# Mutating an antibody Fv against Endonuclease V

The target was the DNA repair enzyme Endonuclease V. Its site combined arginine-rich helices with an adjoining loop that carried aromatic and polar side chains.

Target sequence: MTRINLVDPTELSRQHLVAEYRELPRIFALVRAAQSKGLRPSDLKAPTAYVLGRGHMLFFYDKCMFLLRRQQSLIREMRSRGYNPNFAYPNDLITGLDQHWLGDYEPTDAALAINRARIKERTK

Starting Fv: VH: EVKLEESGGGLVQPGGSMKLSCVASGFTSILYGFNWVRQSPEKGLEWVAEIENGIDDDVTYYAESVKGRFTISSDKSKRSVYLQMNNLRAEDTGIYFCSLQTYSGEYWGQGTLVTVSS VL: QAVVTQESALTTSPGETVTLTCRSSTGADTEFNSANWVQEKPDHLFTGLIGGTNKRFPGVPARFSGSLIGDKAALTITGAQTDDEAIYFCALRHKNQRVFGGGTKLTVL

Co-folded model of the target and the binder:
């Protein structure tokens, strides 16, 4: 299952880069579903740190500005490699989301280490 | 409902300078790029420059034919995009269009004529 | 470096299906070699039609469709109308450059 990475997109293989580019926007649909049910971040049992297992997506629900920035970074890396993604400018994925979902996130060294280990484990 | 309007074109001598402006309205996208594209009878449509709106930093790109001579910039508070053109050459003659690319569309202005007369 | 080649002119009739093609000198990578299509009508009126090879922009008539046919991008107009008479440009991105084709003049008699 494709995870949201934290490392600079330059560290990703073609396969991992493309997979994350395709999967990342799906989190916004989950957030919109939570919002439509009247949920807030305080109603979630989200992990307090980056995890690979249960709660991986839930950790990101209130970090939608980080996710949007990440999406742009993935596209920029794809363009620099000579890939031509179907759209150079993705859908504005935050339109209509309440402010409390639009948080940011700065990965810790521990979180980056977890992500790099996962990437190394899945490299063929 | 997206509207783009270019201005600043005119007649200029080779080696001269000119600044084009584009005012844009009616869009709400956060991820987008403004482009300058020029049209001439000899070369057809030719992409010139792009400024990509960044969440953190804007990024600019240039056609090889204009690198070092042209500078694209923006003023988001004025909803404006600019093209500073220096050391103009006869081959820079053409109609210059501002275009906005978003996920939901590609929008073009009416163009402004630049004539570099030797 | 990429060169984008299009038919210079095509003629069709109202109600007919016509396909315009666009070939890149760098070849096709179906995952990453997408094309955009733009229509030019008289007095330099440009309208974006298709992005990402096959995604029709909102508001564009359903008779316009984009696809890949072999190593070429294609714009198909199913049931052409007289007001579809225009010049059609395709464009692609190669790395961080945008490259336009020469345009196809479509005549609808």
């Amino acid at each position: 299952m494709t995870r949201i990475n934290l490392v600079d997109p330059t560290e990703l293989s073609r396969q991992h880069l493309v997979a994350e580019y395709r999967e990342l926007p799906r989190i916004f649909a989950l957030v919109r579903a939570a919002q439509s049910k009247g949920l807030r971040p305080s109603d979630l049992k989200a992990p307090t740190a980056y995890v690979l297992g249960r709660g991986h997506m839930l950790f990101f629900y209130d970090k939608c500005m980080f996710l949007l920035r990440r999406q742009q970074s993935l596209i920029r890396e794809m363009r620099s490699r000579g890939y031509n993604p179907n759209f150079a400018y993705p859908n504005d994925l935050i339109t209509g989301l309440d402010q409390h979902w639009l948080g940011d996130y700065e990965p810790t060294d521990a979180a980056l280490a977890i992500n790099r280990a996962r990437i190394k484990e899945r490299t063929k | 409902e997206v509207k783009l309007e270019e201005s600043g074109g005119g007649l200029v001598q080779p080696g001269g300078s000119m600044k084009l402006s584009c005012v844009a309205s009616g869009f709400t996208s956060i991820l987008y790029g403004f482009n300058w594209v020029r049209q001439s009878p000899e070369k057809g449509l030719e992409w010139v420059a792009e400024i990509e709106n960044g969440i953190d930093d804007d990024v600019t790109y240039y056609a090889e034919s204009v690198k070092g001579r042209f500078t694209i910039s923006s003023d988001k508070s004025k909803r404006s995009v600019y093209l500073q053109m220096n050391n103009l050459r006869a081959e820079d003659t053409g109609i210059y269009f501002c275009s906005l690319q978003t996920y939901s569309g590609e929008y073009w202005g009416q163009g402004t004529l630049v004539t570099v007369s030797s | 470096q990429a060169v984008v080649t299009q038919e210079s002119a095509l003629t069709t009739s109202p109600g007919e299906t016509v396909t315009l093609t666009c070939r890149s000198s760098t070849g096709a990578d179906t995952e990453f070699n997408s094309a955009n299509w733009v229509q030019e009508k008289p007095d330099h009126l440009f309208t974006g039609l298709i992005g990402g090879t096959n995604k029709r922009f909102p508001g564009v008539p359903a008779r316009f469709s984009g696809s890949l046919i072999g190593d070429k991008a294609a714009l198909t107009i199913t049931g052409a109308q007289t007001d579809d008479e225009a010049i059609y440009f395709c464009a692609l991105r190669h790395k961080n450059q945008r490259v336009f084709g020469g345009g196809t003049k479509l005549t609808v008699l």

The structures and outcomes below were computed by a model, not measured in an assay. Numbering is sequential along each chain and follows no antibody scheme. Antibody residues are marked VH or VL, and unmarked residues belong to the target.

At the start, CDR-H2 faced Arg69, Arg76 and Arg79, CDR-H3 lay near Tyr89, and CDR-L1 spanned Arg14, Arg22 and the loop around Asn84. Each variant was compared with the parent, the best design up to that point.

## VH Ala57 and VL Met32

Alanine in place of VH Asp57, with methionine in place of VL Phe32, left predicted affinity about the same. VH Ala57 kept the hydrogen bond to Arg76, which involved backbone. VL Met32 held on to Met78 and reached Tyr21 and Pro85, but gave up Val18, Tyr83 and Asn84. The parent was retained.

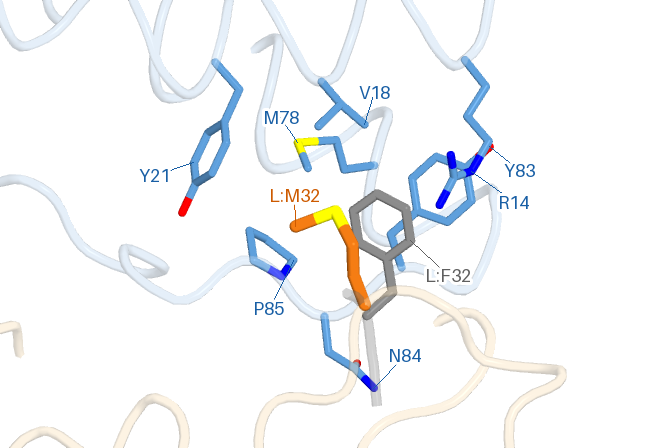
Methionine (orange) in place of VL Phe32 (gray), with target residues including Val18, Tyr21 and Met78 in blue. These views use one predicted model apiece and draw its polar contacts as dashes; the text follows the consensus of the predictions, so the two can differ.

## VL Ala34 and VL Phe95

Alanine in place of VL Ser34 and phenylalanine in place of VL Lys95 ranked better. In CDR-L1, the serine's hydrogen bond to the Pro85 backbone gave way to backbone bonds with Asn84 and packing against Asn84 and Asn86. In CDR-L3, the lysine had touched only Gly82, whereas the ring also covered Ser80 and Arg81 and removed a positive charge near arginines. Either mutation could have supplied the gain, and both entered the new parent.

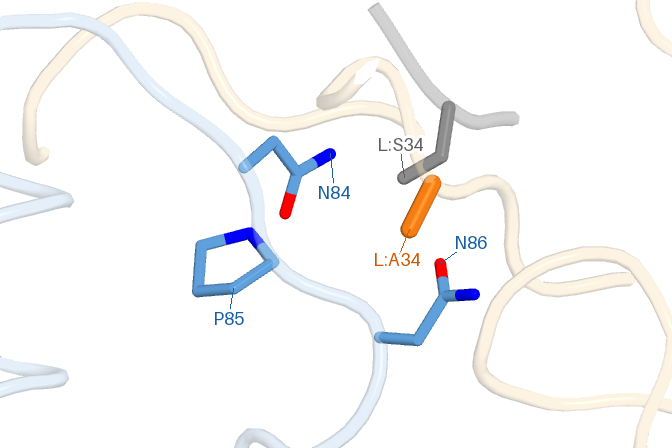
Alanine in place of VL Ser34, beside Asn84, Pro85 and Asn86.

## VH Pro30 and VH Glu31

Proline in place of VH Ile30 and glutamate in place of VH Leu31 made binding far less likely, by the model. Both original CDR-H1 side chains had rested on Leu68, and the leucine also on Pro90. The proline made no lasting contact, and the glutamate met only Asn91. Uncovering this nonpolar patch probably caused the loss.

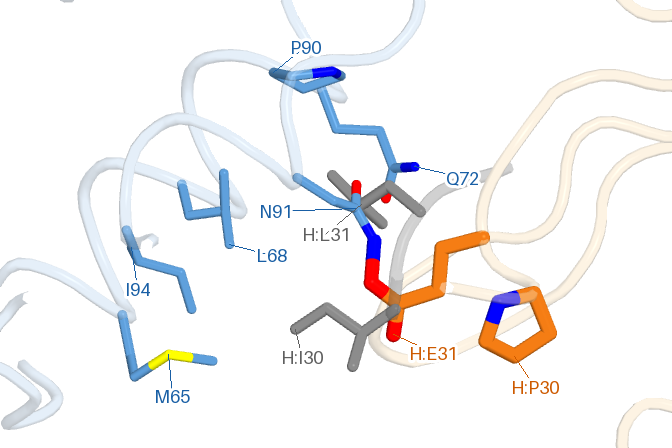
Proline and glutamate in place of VH Ile30 and VH Leu31, near Leu68, Pro90 and Asn91.

## VH Glu57, VH Met103 and VL Phe53

With glutamate in place of VH Asp57, methionine in place of VH Tyr103 and phenylalanine in place of VL Thr53, predicted affinity was lower. VH Glu57 kept the Arg76 bond, and VH Met103 traded Asp92 for Phe87. The threonine had only grazed Asn86, while VL Phe53 reached Val18, Tyr21, Arg22, Met78 and Pro85. However, VL Phe32 lost its packing on Met78 and Asn84, so the two rings may have competed for one surface.

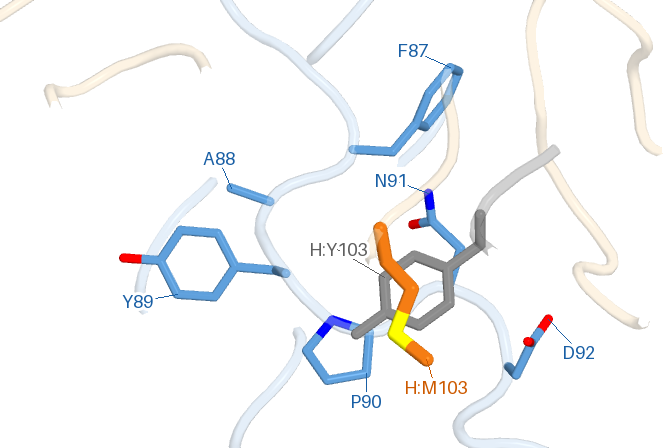
Methionine in place of VH Tyr103, near Phe87 and Asp92.

## VH Ala31 and VL Val34

Alanine in place of VH Leu31, together with valine in place of VL Ala34, was expected to hurt. The shortened VH side chain still met Pro90 but no longer Leu68. VL Val34 lay against Asn84 and Asn86 without the alanine's backbone hydrogen bonds, perhaps because its branched side chain hindered a close approach.

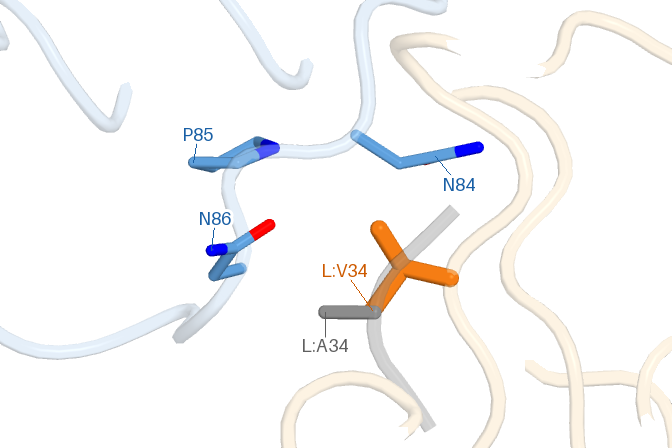
Valine in place of VL Ala34, beside Asn84 and Asn86.

## VH Lys33 and VL Tyr95

Lysine in place of VH Gly33 and tyrosine in place of VL Phe95 ranked worse. The tyrosine preserved the phenylalanine's contacts. The lysine pressed on Tyr89, which the glycine had scarcely met, but brought a positive charge close to Arg79, and VH Glu50 lost its hydrogen bond to Tyr89. Repulsion and crowding were plausible causes.

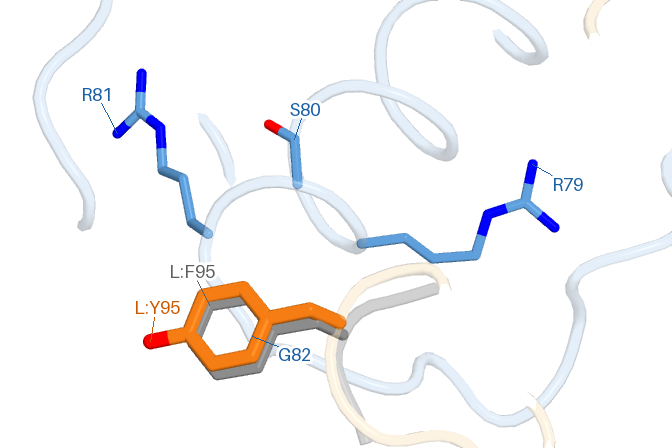
Tyrosine in place of VL Phe95, near Ser80, Arg81 and Gly82.

## VH Phe103 and VL Arg95

Phenylalanine in place of VH Tyr103 and arginine in place of VL Phe95 were predicted to destabilize the complex. The VH ring exchanged Asp92 for Phe87. VL Arg95 bonded to the Arg81 backbone but abandoned the packing from Ser80 to Gly82, apparently a poor exchange on a positively charged surface.

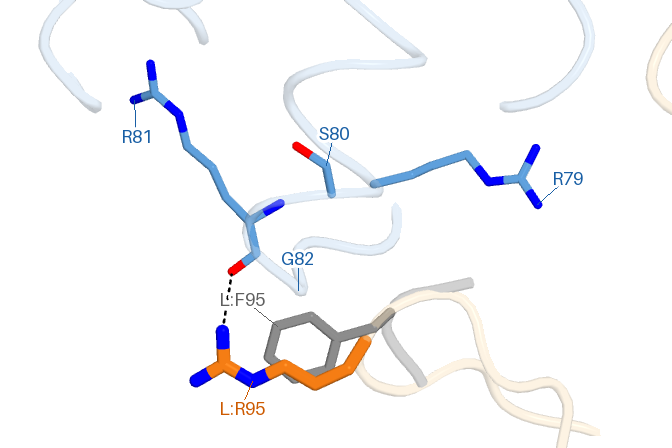
Arginine in place of VL Phe95, near Ser80, Arg81 and Gly82.

## VH Trp33 and VH Tyr101

Tryptophan in place of VH Gly33 and tyrosine in place of VH Gln101 ranked level with the parent, which was kept. Both rings met Phe87, and the tryptophan also reached Ile75. The antibody shifted on the target, losing the Tyr89 contacts of VH Gln101 and VH Glu50. The new packing seemed only to compensate for the old.

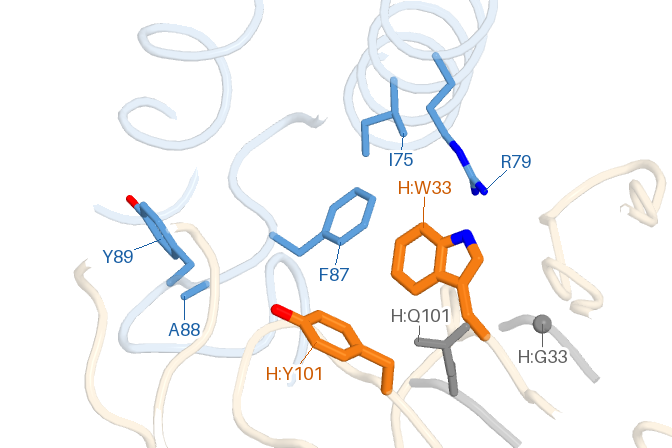
Tryptophan and tyrosine in place of VH Gly33 and VH Gln101, near Ile75, Phe87 and Tyr89.

## VH Leu55, VH Leu101 and VH Asn103

Predicted affinity was higher with leucine in place of VH Ile55, leucine in place of VH Gln101 and asparagine in place of VH Tyr103. VH Leu55 added Met65 to the existing contacts with Leu68 and Arg69. VH Leu101 offered Tyr89 a nonpolar partner. Where the tyrosine had simply leaned on Asp92, VH Asn103 hydrogen-bonded to Asn91 and Asp92 and touched Tyr89. Each change looked chemically suitable, though none was tested alone, and all three were carried forward.

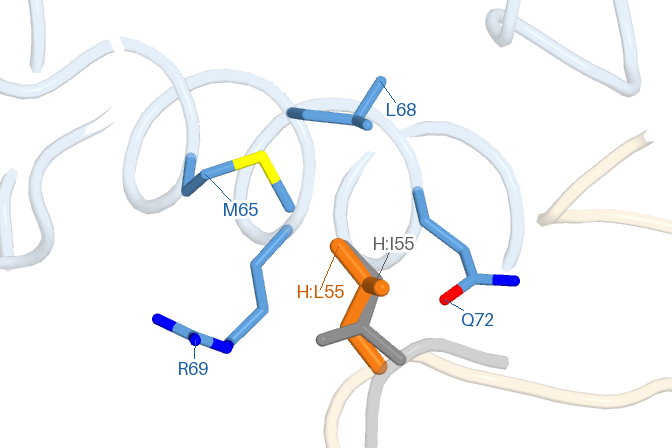
Leucine in place of VH Ile55, near Met65, Leu68, Arg69 and Gln72.

## VH Asp52 and VH Glu56

Aspartate in place of VH Glu52 and glutamate in place of VH Asp56 were expected to help. The shorter VH Asp52 kept the salt bridge to Arg76 but lost Arg79 and Tyr89, while VH Glu56 preserved the bridge to Arg69. The contacts did not explain the gain. This variant became the parent.

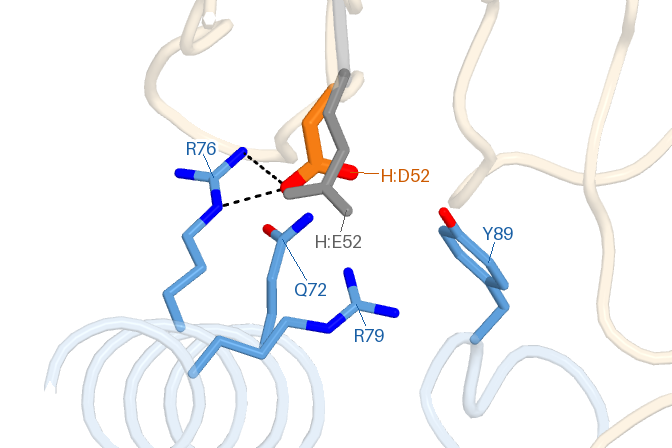
Aspartate in place of VH Glu52, near Arg76, Arg79 and Tyr89.

## VH Asn28, VH Gln101 and VL Tyr95

Asparagine in place of VH Thr28, glutamine in place of VH Leu101 and tyrosine in place of VL Phe95 ranked worse. The first position stayed clear of the target, and the others kept their partners. Contacts thus gave no explanation, although added polarity at two packing positions may have been costly.

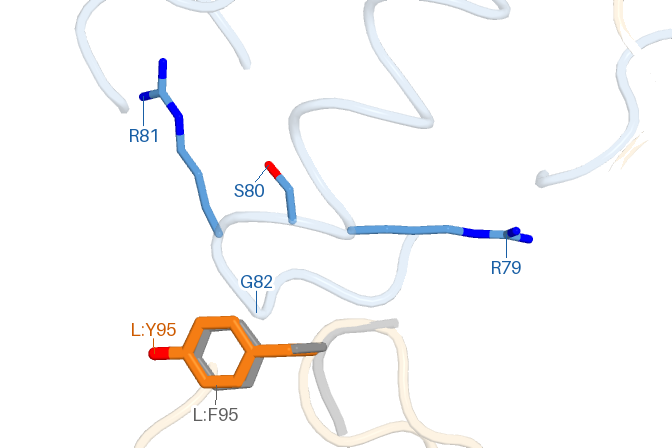
Tyrosine in place of VL Phe95, beside Ser80, Arg81 and Gly82.

## VH Ala101 and VL Leu32

Predicted affinity fell sharply with alanine in place of VH Leu101 and leucine in place of VL Phe32. The alanine still touched Tyr89, though with less surface to offer. VL Leu32 kept Tyr83 and the backbone bond to Asn84 but lost packing on Val18, Met78, Asn84 and Pro85. It seemed to lack the reach of phenylalanine or the earlier methionine.

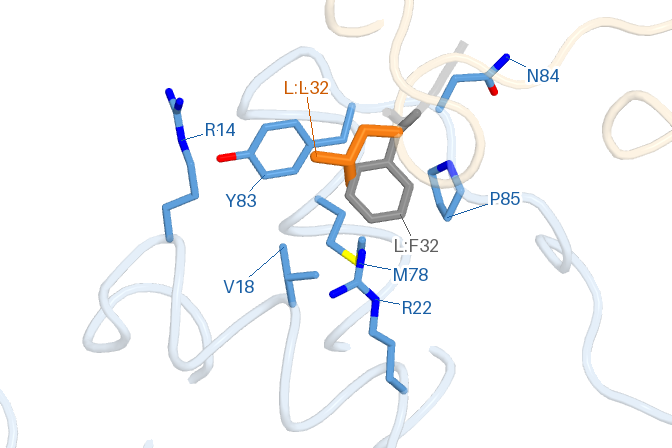
Leucine in place of VL Phe32, near Val18, Met78, Tyr83 and Pro85.

## VH Arg102 and VL Leu32

Arginine in place of VH Thr102, paired with leucine in place of VL Phe32, ranked far worse. The threonine had only brushed Tyr89. The arginine formed a salt bridge to Asp92, but neighboring VH Asn103 lost its bonds to Asn91 and Asp92. VL Leu32 again missed Met78 and Pro85. The new bridge apparently could not repay these losses.

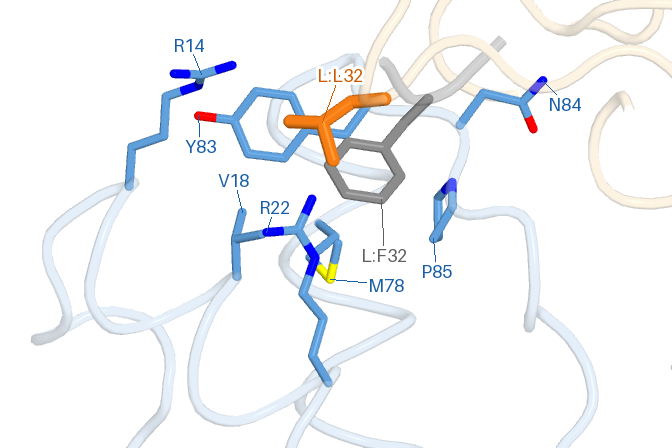
Leucine in place of VL Phe32, with Val18, Met78 and Tyr83 nearby.

## VH Tyr52 and VL Ile95

Tyrosine in place of VH Asp52 and isoleucine in place of VL Phe95 were predicted to destabilize the complex greatly. The tyrosine touched Gln72, Arg76, Arg79 and Tyr89 and bonded to the Ala88 backbone, but forfeited the Arg76 salt bridge. VL Ile95 reached only Gly82. Lost charge pairing and lost ring packing could both have contributed.

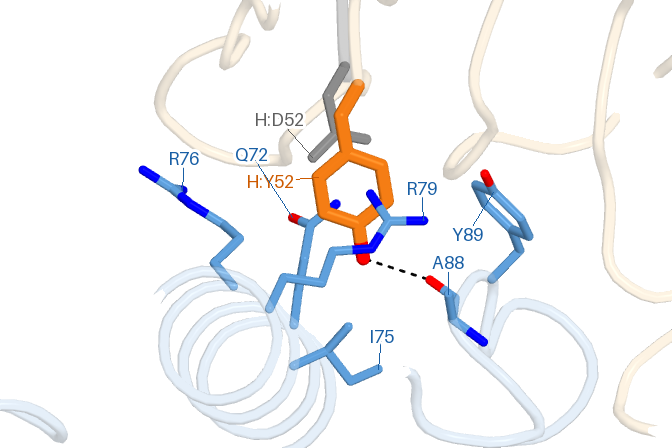
Tyrosine in place of VH Asp52, near Arg76, Arg79, Ala88 and Tyr89.

## VL Leu32, VL Ser54 and VL Ala57

Leucine in place of VL Phe32, serine in place of VL Asn54 and alanine in place of VL Phe57 made binding less likely, by the model. Neither CDR-L2 position engaged the target before or after. Suspicion therefore fell on VL Leu32, which once more missed Met78 and Pro85, although VH Asn103 also lost its bond to Asn91.

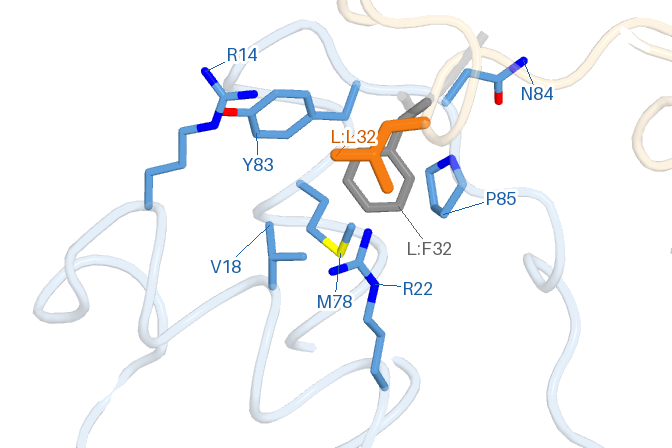
Leucine in place of VL Phe32, near Met78, Asn84 and Pro85.

## VH Arg102 and VL Leu28

Arginine in place of VH Thr102 and leucine in place of VL Ala28 gave much lower predicted affinity. The VL position remained off the interface, and the arginine, like the threonine, only skimmed Tyr89. VH Asn103 switched its bonds from Asn91 and Asp92 to the backbone of Ala88 and Tyr89, and VL Ala34 lost a bond to Asn84. Both VH Arg102 variants thus suggested a disturbed CDR-H3.

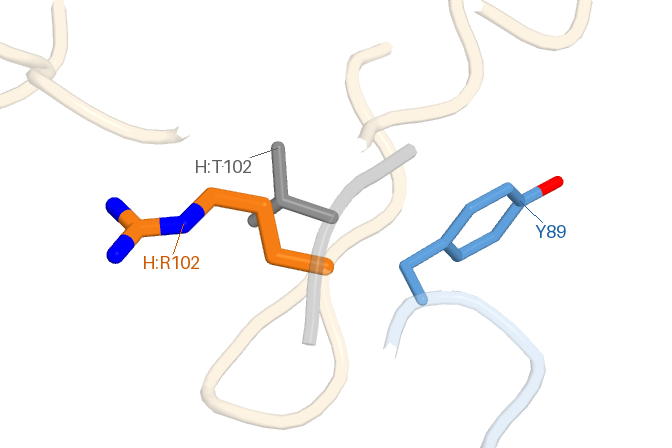
Arginine in place of VH Thr102, beside Tyr89.

## The final design

The best design was the parent formed when VH Asp52 and VH Glu56 joined VH Leu55, VH Leu101, VH Asn103, VL Ala34 and VL Phe95. It ranked far better than the start, and its interface was predicted with confidence.

Final Fv: VH: EVKLEESGGGLVQPGGSMKLSCVASGFTSILYGFNWVRQSPEKGLEWVAEIDNGLEDDVTYYAESVKGRFTISSDKSKRSVYLQMNNLRAEDTGIYFCSLLTNSGEYWGQGTLVTVSS VL: QAVVTQESALTTSPGETVTLTCRSSTGADTEFNAANWVQEKPDHLFTGLIGGTNKRFPGVPARFSGSLIGDKAALTITGAQTDDEAIYFCALRHFNQRVFGGGTKLTVL

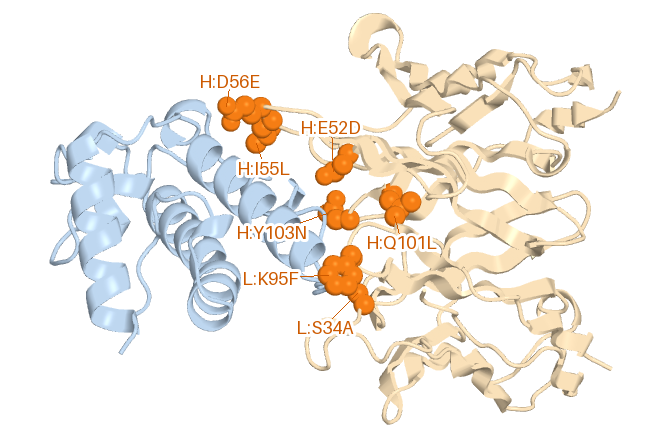
The final complex, with the target pale blue, the Fv pale orange and side chains that differ from the start as orange spheres.

## What the target wanted

Because mutations came in groups, preferences at single positions remained inferences. The predictions favored acids opposite the arginines: VH Asp52 at Arg76, VH Glu56 at Arg69, and the unchanged VL Asp29 and VL Glu31 at Arg14, with the latter also reaching Arg22.

They favored aliphatic side chains at VH 30, 31 and 55 around Leu68, and at VH 101 against Tyr89. Phenylalanine suited VL 32, over Val18, Met78 and Pro85, where methionine appeared tolerable, and VL 95, over Ser80 to Gly82. Small side chains suited the target's loop: alanine at VL 34 for backbone bonding to Asn84, and asparagine at VH 103 for Asn91 and Asp92.

The predictions argued against positive charge at VH 33, VH 102 or VL 95, leucine at VL 32, uncovering Leu68, and bulky additions that gained contacts by displacing established ones.